Interviewer: The target is a bacterial GNAT family acetyltransferase: MLVNLAESDEQILECFPTIFQLRPHLNKDNFVEQVRRQQKDGYQLAFIKVDNQVVAVAGFFVSESLAHGKFLYVYDLVVDENVRSKGYGKHIFDWLLDYAKSKNCNVFRLDSGVQRFDAHRFYFTQRMKIASYHFSLSL

The starting binder is a nanobody, numbered sequentially along its chain: QLQLVESGGGLVQAGGSMRLSCAASGSISGLAMGWHRQAPGKQRELVAAISDKSGFVDDSVKGRFTISRDNTKNTVYLQMNSLKVEDTAVYYCARIDASMFFIRSYWGQGTQVTVSS

The predicted pose of the binder on its target:
Amino acid sequence: MLVNLAESDEQILECFPTIFQLRPHLNKDNFVEQVRRQQKDGYQLAFIKVDNQVVAVAGFFVSESLAHGKFLYVYDLVVDENVRSKGYGKHIFDWLLDYAKSKNCNVFRLDSGVQRFDAHRFYFTQRMKIASYHFSLSL
Amino acid sequence: QLQLVESGGGLVQAGGSMRLSCAASGSISGLAMGWHRQAPGKQRELVAAISDKSGFVDDSVKGRFTISRDNTKNTVYLQMNSLKVEDTAVYYCARIDASMFFIRSYWGQGTQVTVSS
Repeated sequence: MLVNLAESDEQILECFPTIFQLRPHLNKDNFVEQVRRQQKDGYQLAFIKVDNQVVAVAGFFVSESLAHGKFLYVYDLVVDENVRSKGYGKHIFDWLLDYAKSKNCNVFRLDSGVQRFDAHRFYFTQRMKIASYHFSLSL
Repeated sequence: QLQLVESGGGLVQAGGSMRLSCAASGSISGLAMGWHRQAPGKQRELVAAISDKSGFVDDSVKGRFTISRDNTKNTVYLQMNSLKVEDTAVYYCARIDASMFFIRSYWGQGTQVTVSS
């Protein structure tokens, strides 16, 4: 079970069927272009591929802020439970933690929608804490 | 729990067309829906998915299959054209639930599609 960074357009596109299930508003025709645009600002896709299927995807970046110093932030984290092998979620999560450590990050951060209660349970089992409330205003 | 019933499968000659229907027991508005298939001896694979905003088909069926939905009838369709023998499988309609850490699909009973040469 190997985690890879998506570097080619083909690798990025192979992540789309799994990402769409988390982000169903996305359009396949412009997905690669959008990821490439985000990559210019440090976004990266990591994925696990089994039997020619992408079964887990993490979209993340490493950055710095006044509040946290150097940190890794996870924008997207999705695991395809339709594949019977379990543990892909923990595997890619542990990979992200190791990646953050290898980059000398102080903090590992994410936001999770209030409706994603199984994700919240998972994050607590990883000893993550609720650090803040996320506020948004549609424009 | 939303129940899904697939229909429209059967025997079809290679090169032919078929339309699968998935009737849901309640509203599908706001839900992501999909079609999966499982050929003998193979794992179940996603063939197409659709939301209210967008949809796609797997590259293996691009140009041949189209997914659509009718929220007023709580129904999802899979139009299959230019069918090939390798399309032979049980086709499952699914509700895709991304409210959890893991994407979880809730399945119908499936409908057999058999493509003869």

Designer: All structures and mutation effects here are inferred from computational predictions, not measured.

Interviewer: The first step is Met100Asn with Phe101Lys, in the binder's CDR3 loop. Met100 rests on target Asp118, and Phe101 on target Leu77, Val79, Ala119 and Phe122. What happens to complex formation?

Designer: It is predicted to be about the same, so the starting design remains the current lead. Asn100 has no stable contact, and Lys101 lies against the like-charged target Arg84. The binder shifts, and new contacts with target Asn82 and Val83 may offset the lost hydrophobic packing.

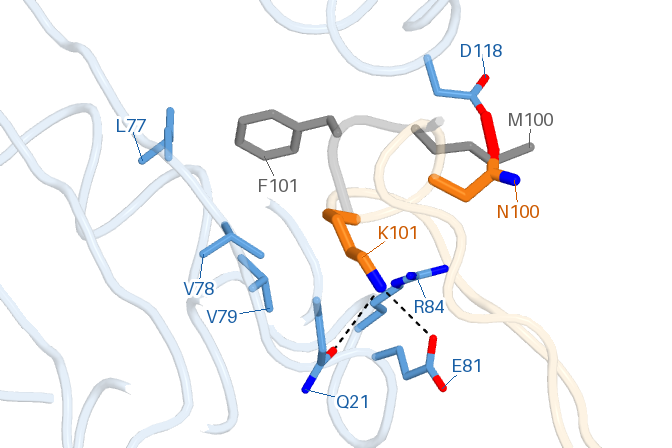
Met100Asn and Phe101Lys near target Leu77, Val79, Arg84 and Asp118, with old side chains gray, new ones orange and target residues blue. Only one of the repeated predictions is pictured each time, with dashes for its possible hydrogen bonds; the description keeps to bonds found in a majority of the models.

Interviewer: Binder Ser51, in CDR2, hydrogen-bonds to the backbone of target Pro24, while binder Phe102 touches target Val79 and Glu81. Before I order Ser51Arg with Phe102Met, does the pair hurt binding?

Designer: Yes, predicted binding suffers badly, and no reliable pose emerges. Arginine may be too large for the serine's place, though either mutation could be responsible.

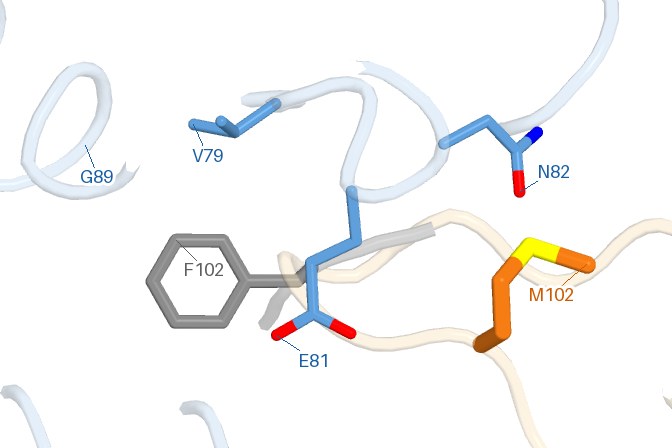
Phe102Met, laid onto the earlier pose, near target Val79, Glu81 and Asn82.

Interviewer: Gly55 in CDR2 only grazes target Phe20. Does Gly55Ser impair binding?

Designer: No, predicted binding is essentially intact, and the current lead stays. Serine also just brushes Phe20, apparently adding little.

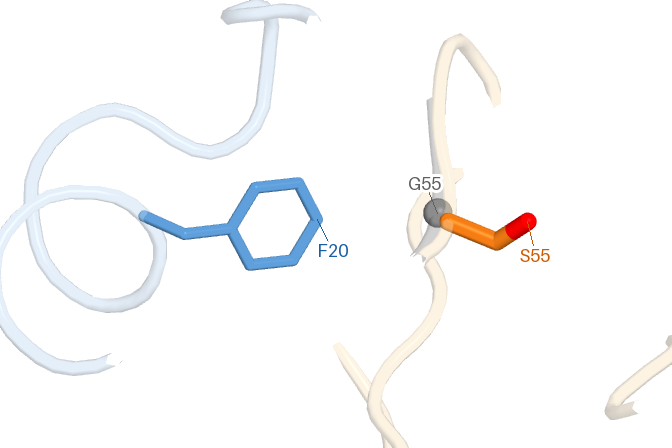
Gly55Ser beside target Phe20.

Interviewer: Binder Ser54 hydrogen-bonds to the backbone of target Leu26, and binder Phe102 lies on target Val79 and Glu81. Does Ser54Val with Phe102Glu make the binder stick better?

Designer: No, modelled binding is far worse, with no dependable placement. Valine lacks the bonding hydroxyl, and glutamate could repel target Glu81, so both are suspects.

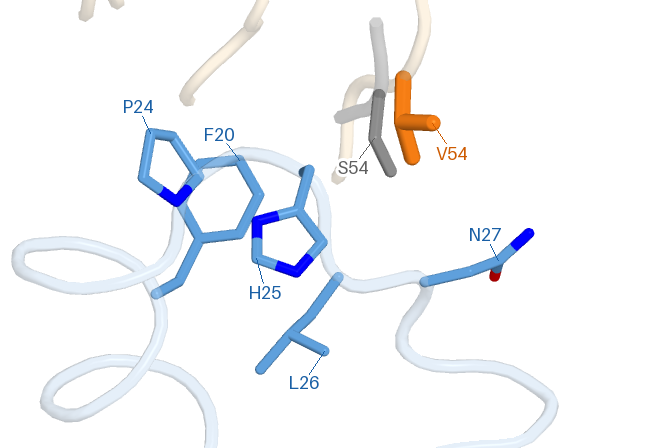
Ser54Val near target Phe20, His25 and Leu26.

Interviewer: Ser51Phe replaces the serine bonded to target Pro24. Ser99Glu changes a CDR3 residue that touches target Gln115 and shares a backbone hydrogen bond with Arg116. Is binding lost with the pair?

Designer: Yes, predicted binding declines steeply, and the pose is uncertain. A bulky residue may again crowd position 51, but the glutamate's effect cannot be separated.

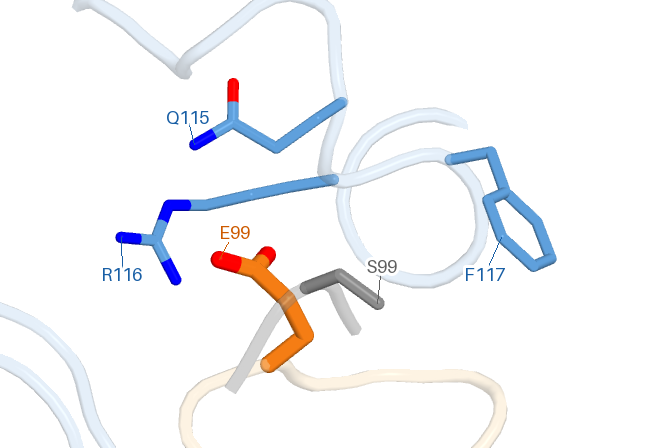
Ser99Glu, laid onto the earlier pose, near target Gln115, Arg116 and Phe117.

Interviewer: Ala32 in CDR1 scarcely reaches target Pro24. What do you predict for complex formation with Ala32Leu?

Designer: It is predicted to be strongly favoured, and this becomes the current lead. Leu32 packs against target Phe20, Gln21 and Pro24, probably filling space that alanine leaves empty. Binder Leu46 and Ser54 also gain contacts on that patch, although CDR3 gives up some backbone hydrogen bonds.

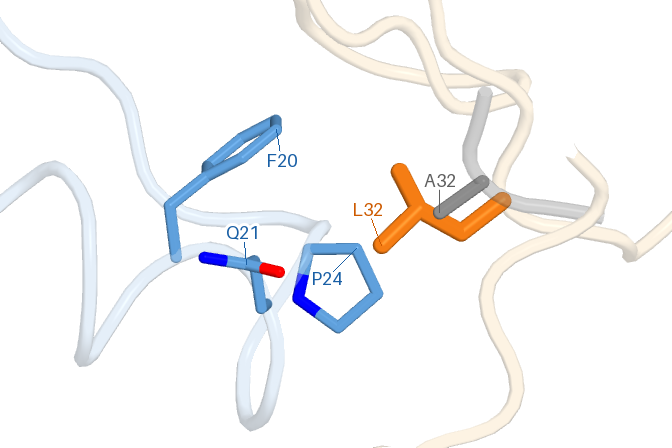
Ala32Leu with target Phe20, Gln21 and Pro24.

Interviewer: Ser51Gly removes the side chain that touches and hydrogen-bonds to target Pro24. Before it goes on my order sheet, does it hurt?

Designer: Yes, binding is expected to suffer. Gly51 merely skims target Phe20, and binder Leu32 also loses target Pro24. This single mutation suggests that the serine's hydroxyl helps hold the region in place.

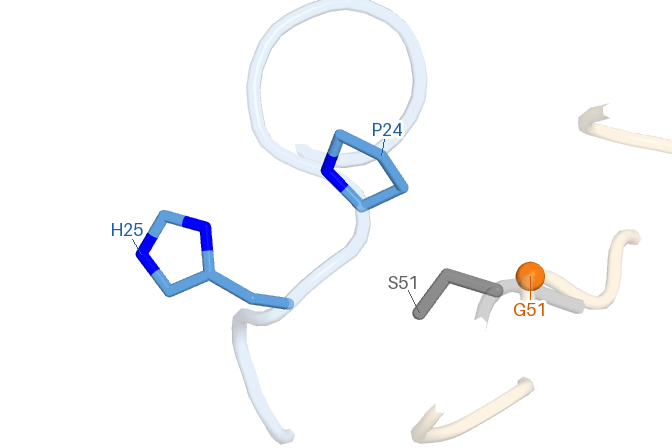
Ser51Gly near target Pro24 and His25.

Interviewer: Leu31 in CDR1 has no lasting target contact, and binder Gly55 grazes target Phe20. Does Leu31Tyr with Gly55Ser impair binding?

Designer: Yes, predicted binding is impaired. Neither new residue engages the target any further, and binder Phe101 loses its packing against target Val79. The contacts offer no clear explanation.

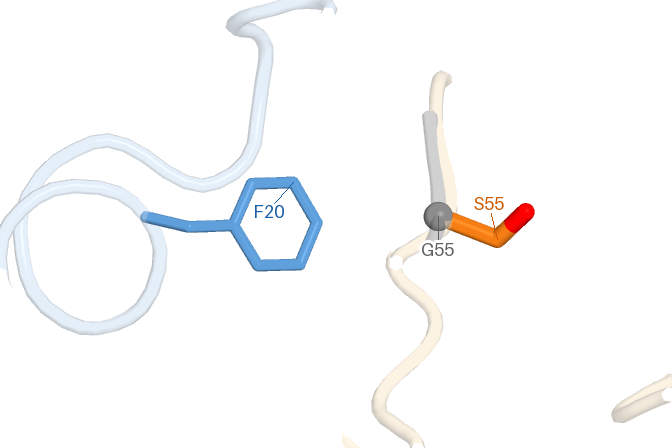
Gly55Ser next to target Phe20.

Interviewer: In CDR3, Phe102 now touches target Arg84 and Phe122, while Ile103 meets target Gln21, Val78, Val79 and Glu81. Does Phe102Ile with Ile103Leu improve the grip?

Designer: No, predicted binding stays roughly level, so the current lead is unchanged. Ile102 touches target Glu81. Leu103 sits against target Gln21, Val78 and Asp80, with a backbone bond to Val79. Keeping both side chains hydrophobic probably makes the exchange tolerable.

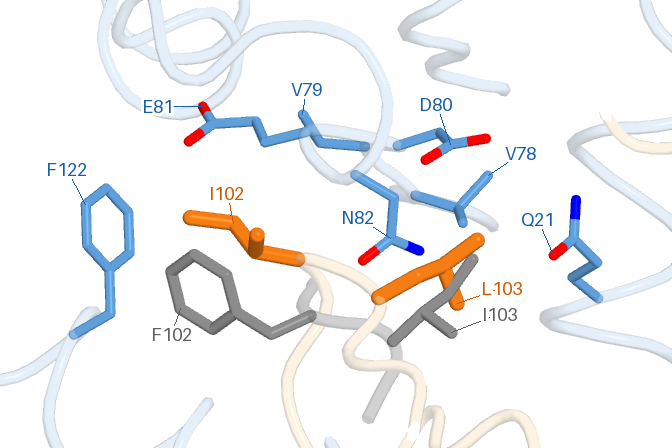
Phe102Ile and Ile103Leu near target Gln21, Val78, Val79 and Glu81.

Interviewer: Is binding lost with Ile103Asn alone, replacing the isoleucine against target Gln21, Val78, Val79 and Glu81?

Designer: Yes, computed binding falls sharply, and the binder cannot be placed with confidence. Asparagine is similar in size but polar, which suggests that the target's valine-bearing strand needs a nonpolar partner here.

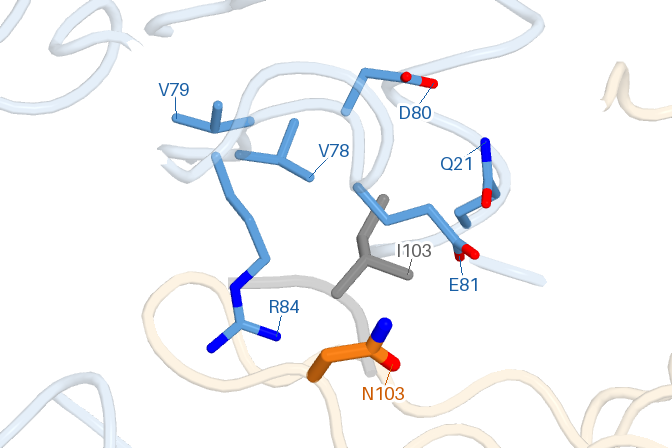
Ile103Asn, laid onto the earlier pose, near target Gln21, Val78 and Val79.

Interviewer: Binder Ser54 touches target Phe20 and His25 and bonds to Leu26, while binder Ser99 leans on target Arg116. How does Ser54Pro with Ser99Val affect complex formation?

Designer: It is predicted to be strongly disfavoured, with no trustworthy pose. Proline removes the hydroxyl and restricts the backbone, which could distort CDR2, though the valine may contribute.

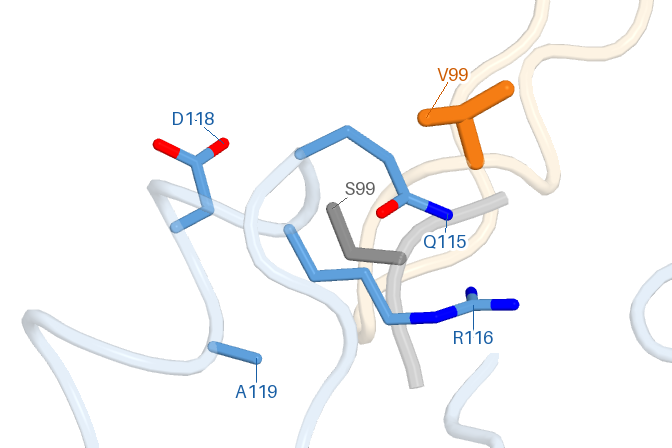
Ser99Val near target Gln115, Arg116 and Asp118.

Interviewer: Binder Phe101 contacts target Leu77, Val79, Gly89, Ala119 and Phe122. Binder Arg104 forms a salt bridge with target Asp118 but sits near target Arg84. If I order Phe101Met with Arg104His, does binding suffer?

Designer: No, the pair is predicted to help, and both join the current lead. Met101 nestles among target Leu77, Ala119, Phe122 and Tyr123, keeping a backbone bond to Val79. His104 makes only glancing contacts. Flexible methionine may fit the hydrophobic pocket better, or relief from charge repulsion may outweigh the lost salt bridge.

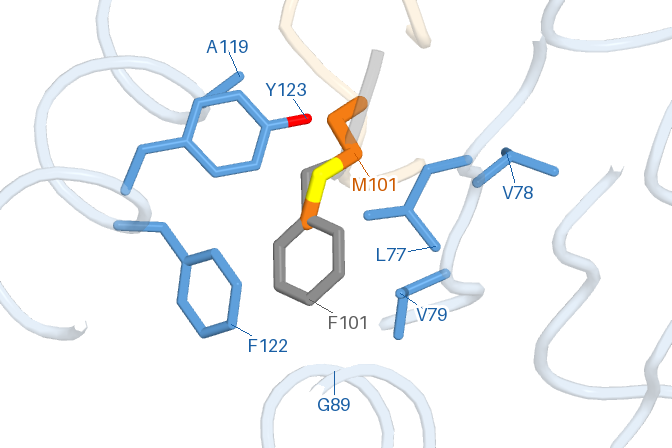
Phe101Met among target Leu77, Val79, Ala119, Phe122 and Tyr123.

Interviewer: Binder Met100 now lies along target Arg116, Phe117 and Asp118, with a backbone bond to Ala119. Binder Phe102 touches target Val79, Glu81, Asp118 and Phe122. Does Met100Leu with Phe102Leu impair binding?

Designer: Yes, modelled binding is severely impaired. Leu100 moves to target Leu22, Leu77 and Ser112, and Leu102 to target Arg84. The loop seems to rearrange, so shape probably matters as well as hydrophobicity.

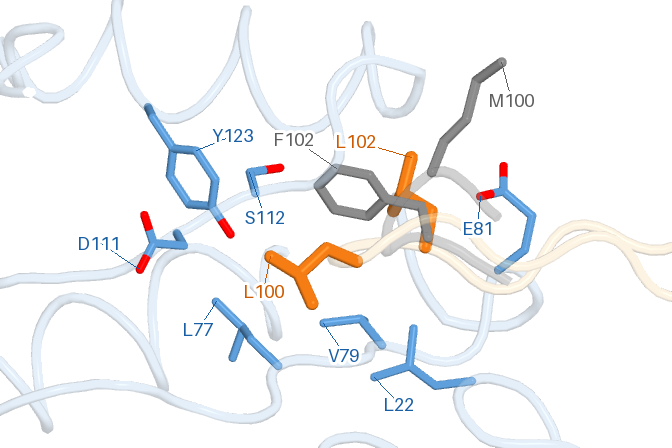
Met100Leu and Phe102Leu, with the old binder laid onto the new pose, near target Leu22, Leu77 and Ser112.

Interviewer: The next step pairs Phe102Arg with Ile103Leu. Both old residues touch target Val79, with Phe102 also reaching target Phe122 and Ile103 target Val78. Does the binder stick better?

Designer: No, predicted binding is much worse, without a credible pose. Leu103 is tolerated alongside Ile102 in an earlier step, so the charge at 102 is the likelier cause, although the background differs.

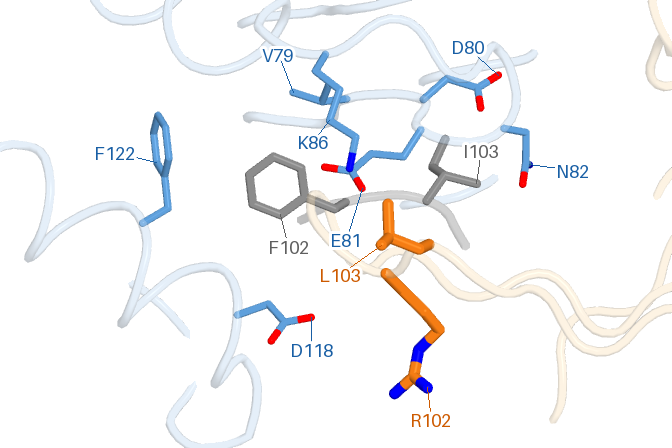
Phe102Arg and Ile103Leu, laid onto the earlier pose, near target Val79, Glu81, Asp118 and Phe122.

Interviewer: Binder Met101 occupies the pocket by target Leu77 and Phe122, and binder Ile103 covers target Gln21, Val78, Val79 and Asp80. Is binding lost with Met101Leu and Ile103Thr?

Designer: Yes, it is predicted to decline. Leu101 still reaches target Leu77 and Phe122, but Thr103 rests only on target Glu81, and the backbone bonds to target Val79 disappear. That fits a nonpolar preference at 103 without isolating it.

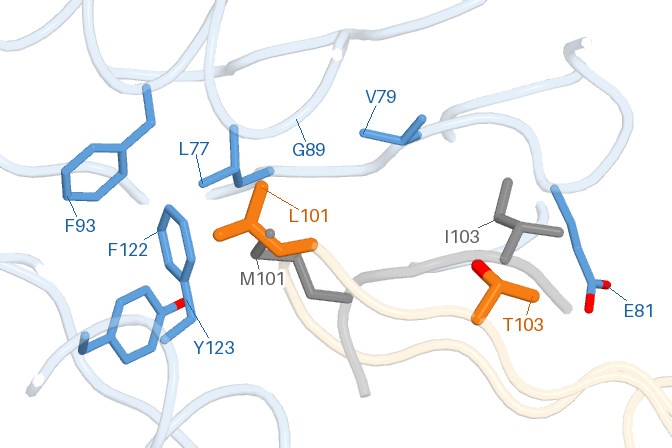
Met101Leu and Ile103Thr near target Leu77, Val79, Glu81 and Phe122.

Interviewer: Phe56 in CDR2 sits against target Phe16, Pro17, Phe20 and Lys28. What is the outlook for complex formation with Phe56Trp?

Designer: It is predicted to be disfavoured. Tryptophan touches the same residues, so those contacts do not explain the drop. The larger ring may simply fit less well.

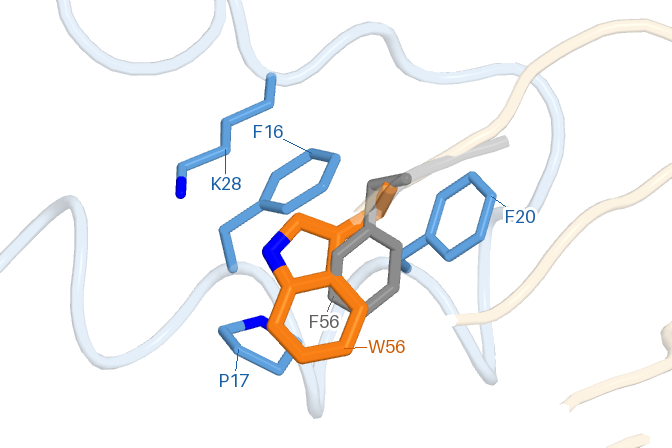
Phe56Trp with target Phe16, Pro17, Phe20 and Lys28.

Interviewer: Binder Ser54 bonds to the backbone of target Leu26, and Ile96 in CDR3 touches target Gln21. Before I order Ser54Met with Ile96Phe, is there a cost to binding?

Designer: Yes, a large predicted one. Met54 contacts target Phe20, His25, Leu26 and Asn27 but lacks the hydrogen bond. Phe96 hardly meets target Gln21, and binder Leu32 loses target Pro24. Extra packing apparently cannot make up for those losses.

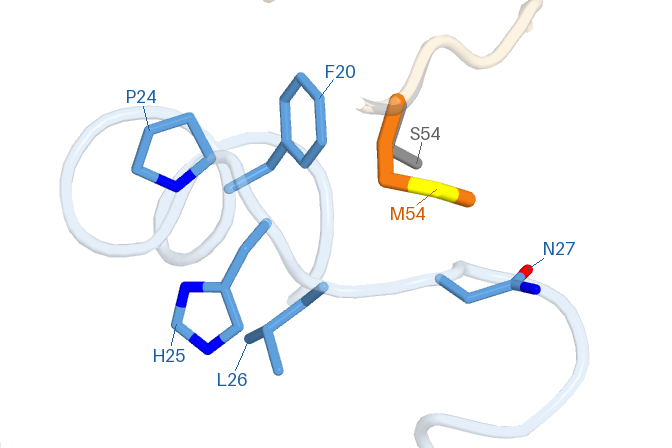
Ser54Met near target Phe20, His25, Leu26 and Asn27.

Interviewer: Binder Leu31 still has no stable contact, and binder Gly55 still grazes target Phe20. Does Leu31Tyr with Gly55Ser impair binding of the current lead?

Designer: No, it improves predicted binding, and both are kept. Their own contacts are unchanged, but binder Met101 gains target Phe93, and the backbone of binder Ile103 bonds to target Arg84. The same pair is unfavourable before Phe101Met and Arg104His, so its effect seems indirect and dependent on background.

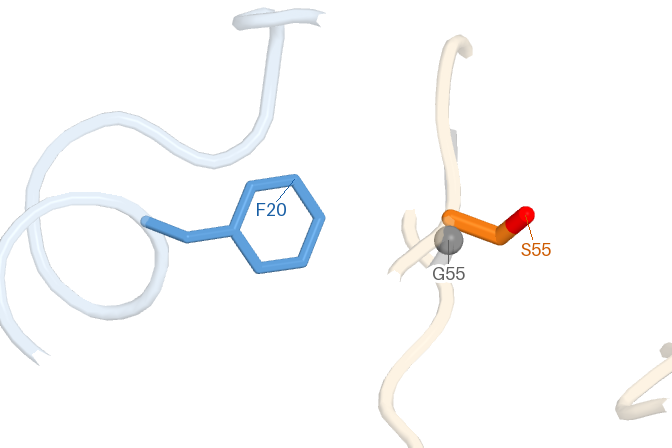
Gly55Ser alongside target Phe20.

Interviewer: Which design is best overall?

Designer: The one carrying Leu31Tyr, Ala32Leu, Gly55Ser, Phe101Met and Arg104His. Its predicted binding is far better than the starting design's, with moderate confidence in the interface. Its sequence is: QLQLVESGGGLVQAGGSMRLSCAASGSISGYLMGWHRQAPGKQRELVAAISDKSSFVDDSVKGRFTISRDNTKNTVYLQMNSLKVEDTAVYYCARIDASMMFIHSYWGQGTQVTVSS

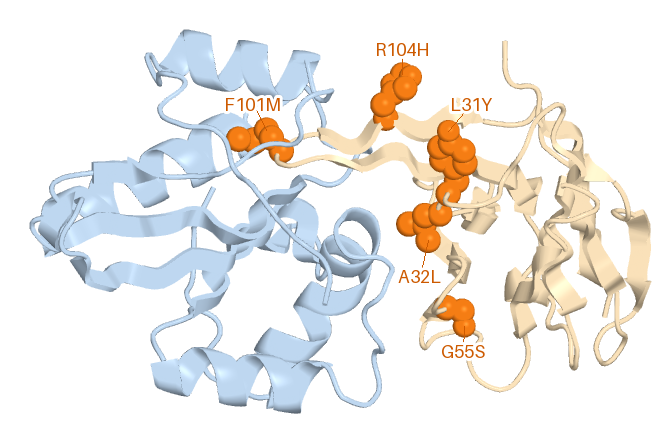
The final complex, with the target pale blue, the binder pale orange and side chains that differ from the start as orange spheres.

Interviewer: What does this target want from a binder?

Designer: The predictions favour covering two patches. Around target Phe20, Gln21 and Pro24, they favour leucine at binder position 32, the clearest single gain, and phenylalanine over tryptophan at 56. Binder positions 51 and 54 do best as serines, small enough to fit and able to hydrogen-bond to the target backbone. Every variant replacing either fares worse, though only Ser51Gly isolates the effect.

At the second patch, formed by target Leu77 to Val79 and the helix bearing Phe122, they favour a hydrophobic CDR3 stretch of Met100, Met101, Phe102 and Ile103, followed by His104. They argue against a polar residue at 103 and, less directly, against charge at 102 or leucines at both 100 and 102. Mutations at the fringe of the interface can go either way, so they deserve another look whenever the current lead changes.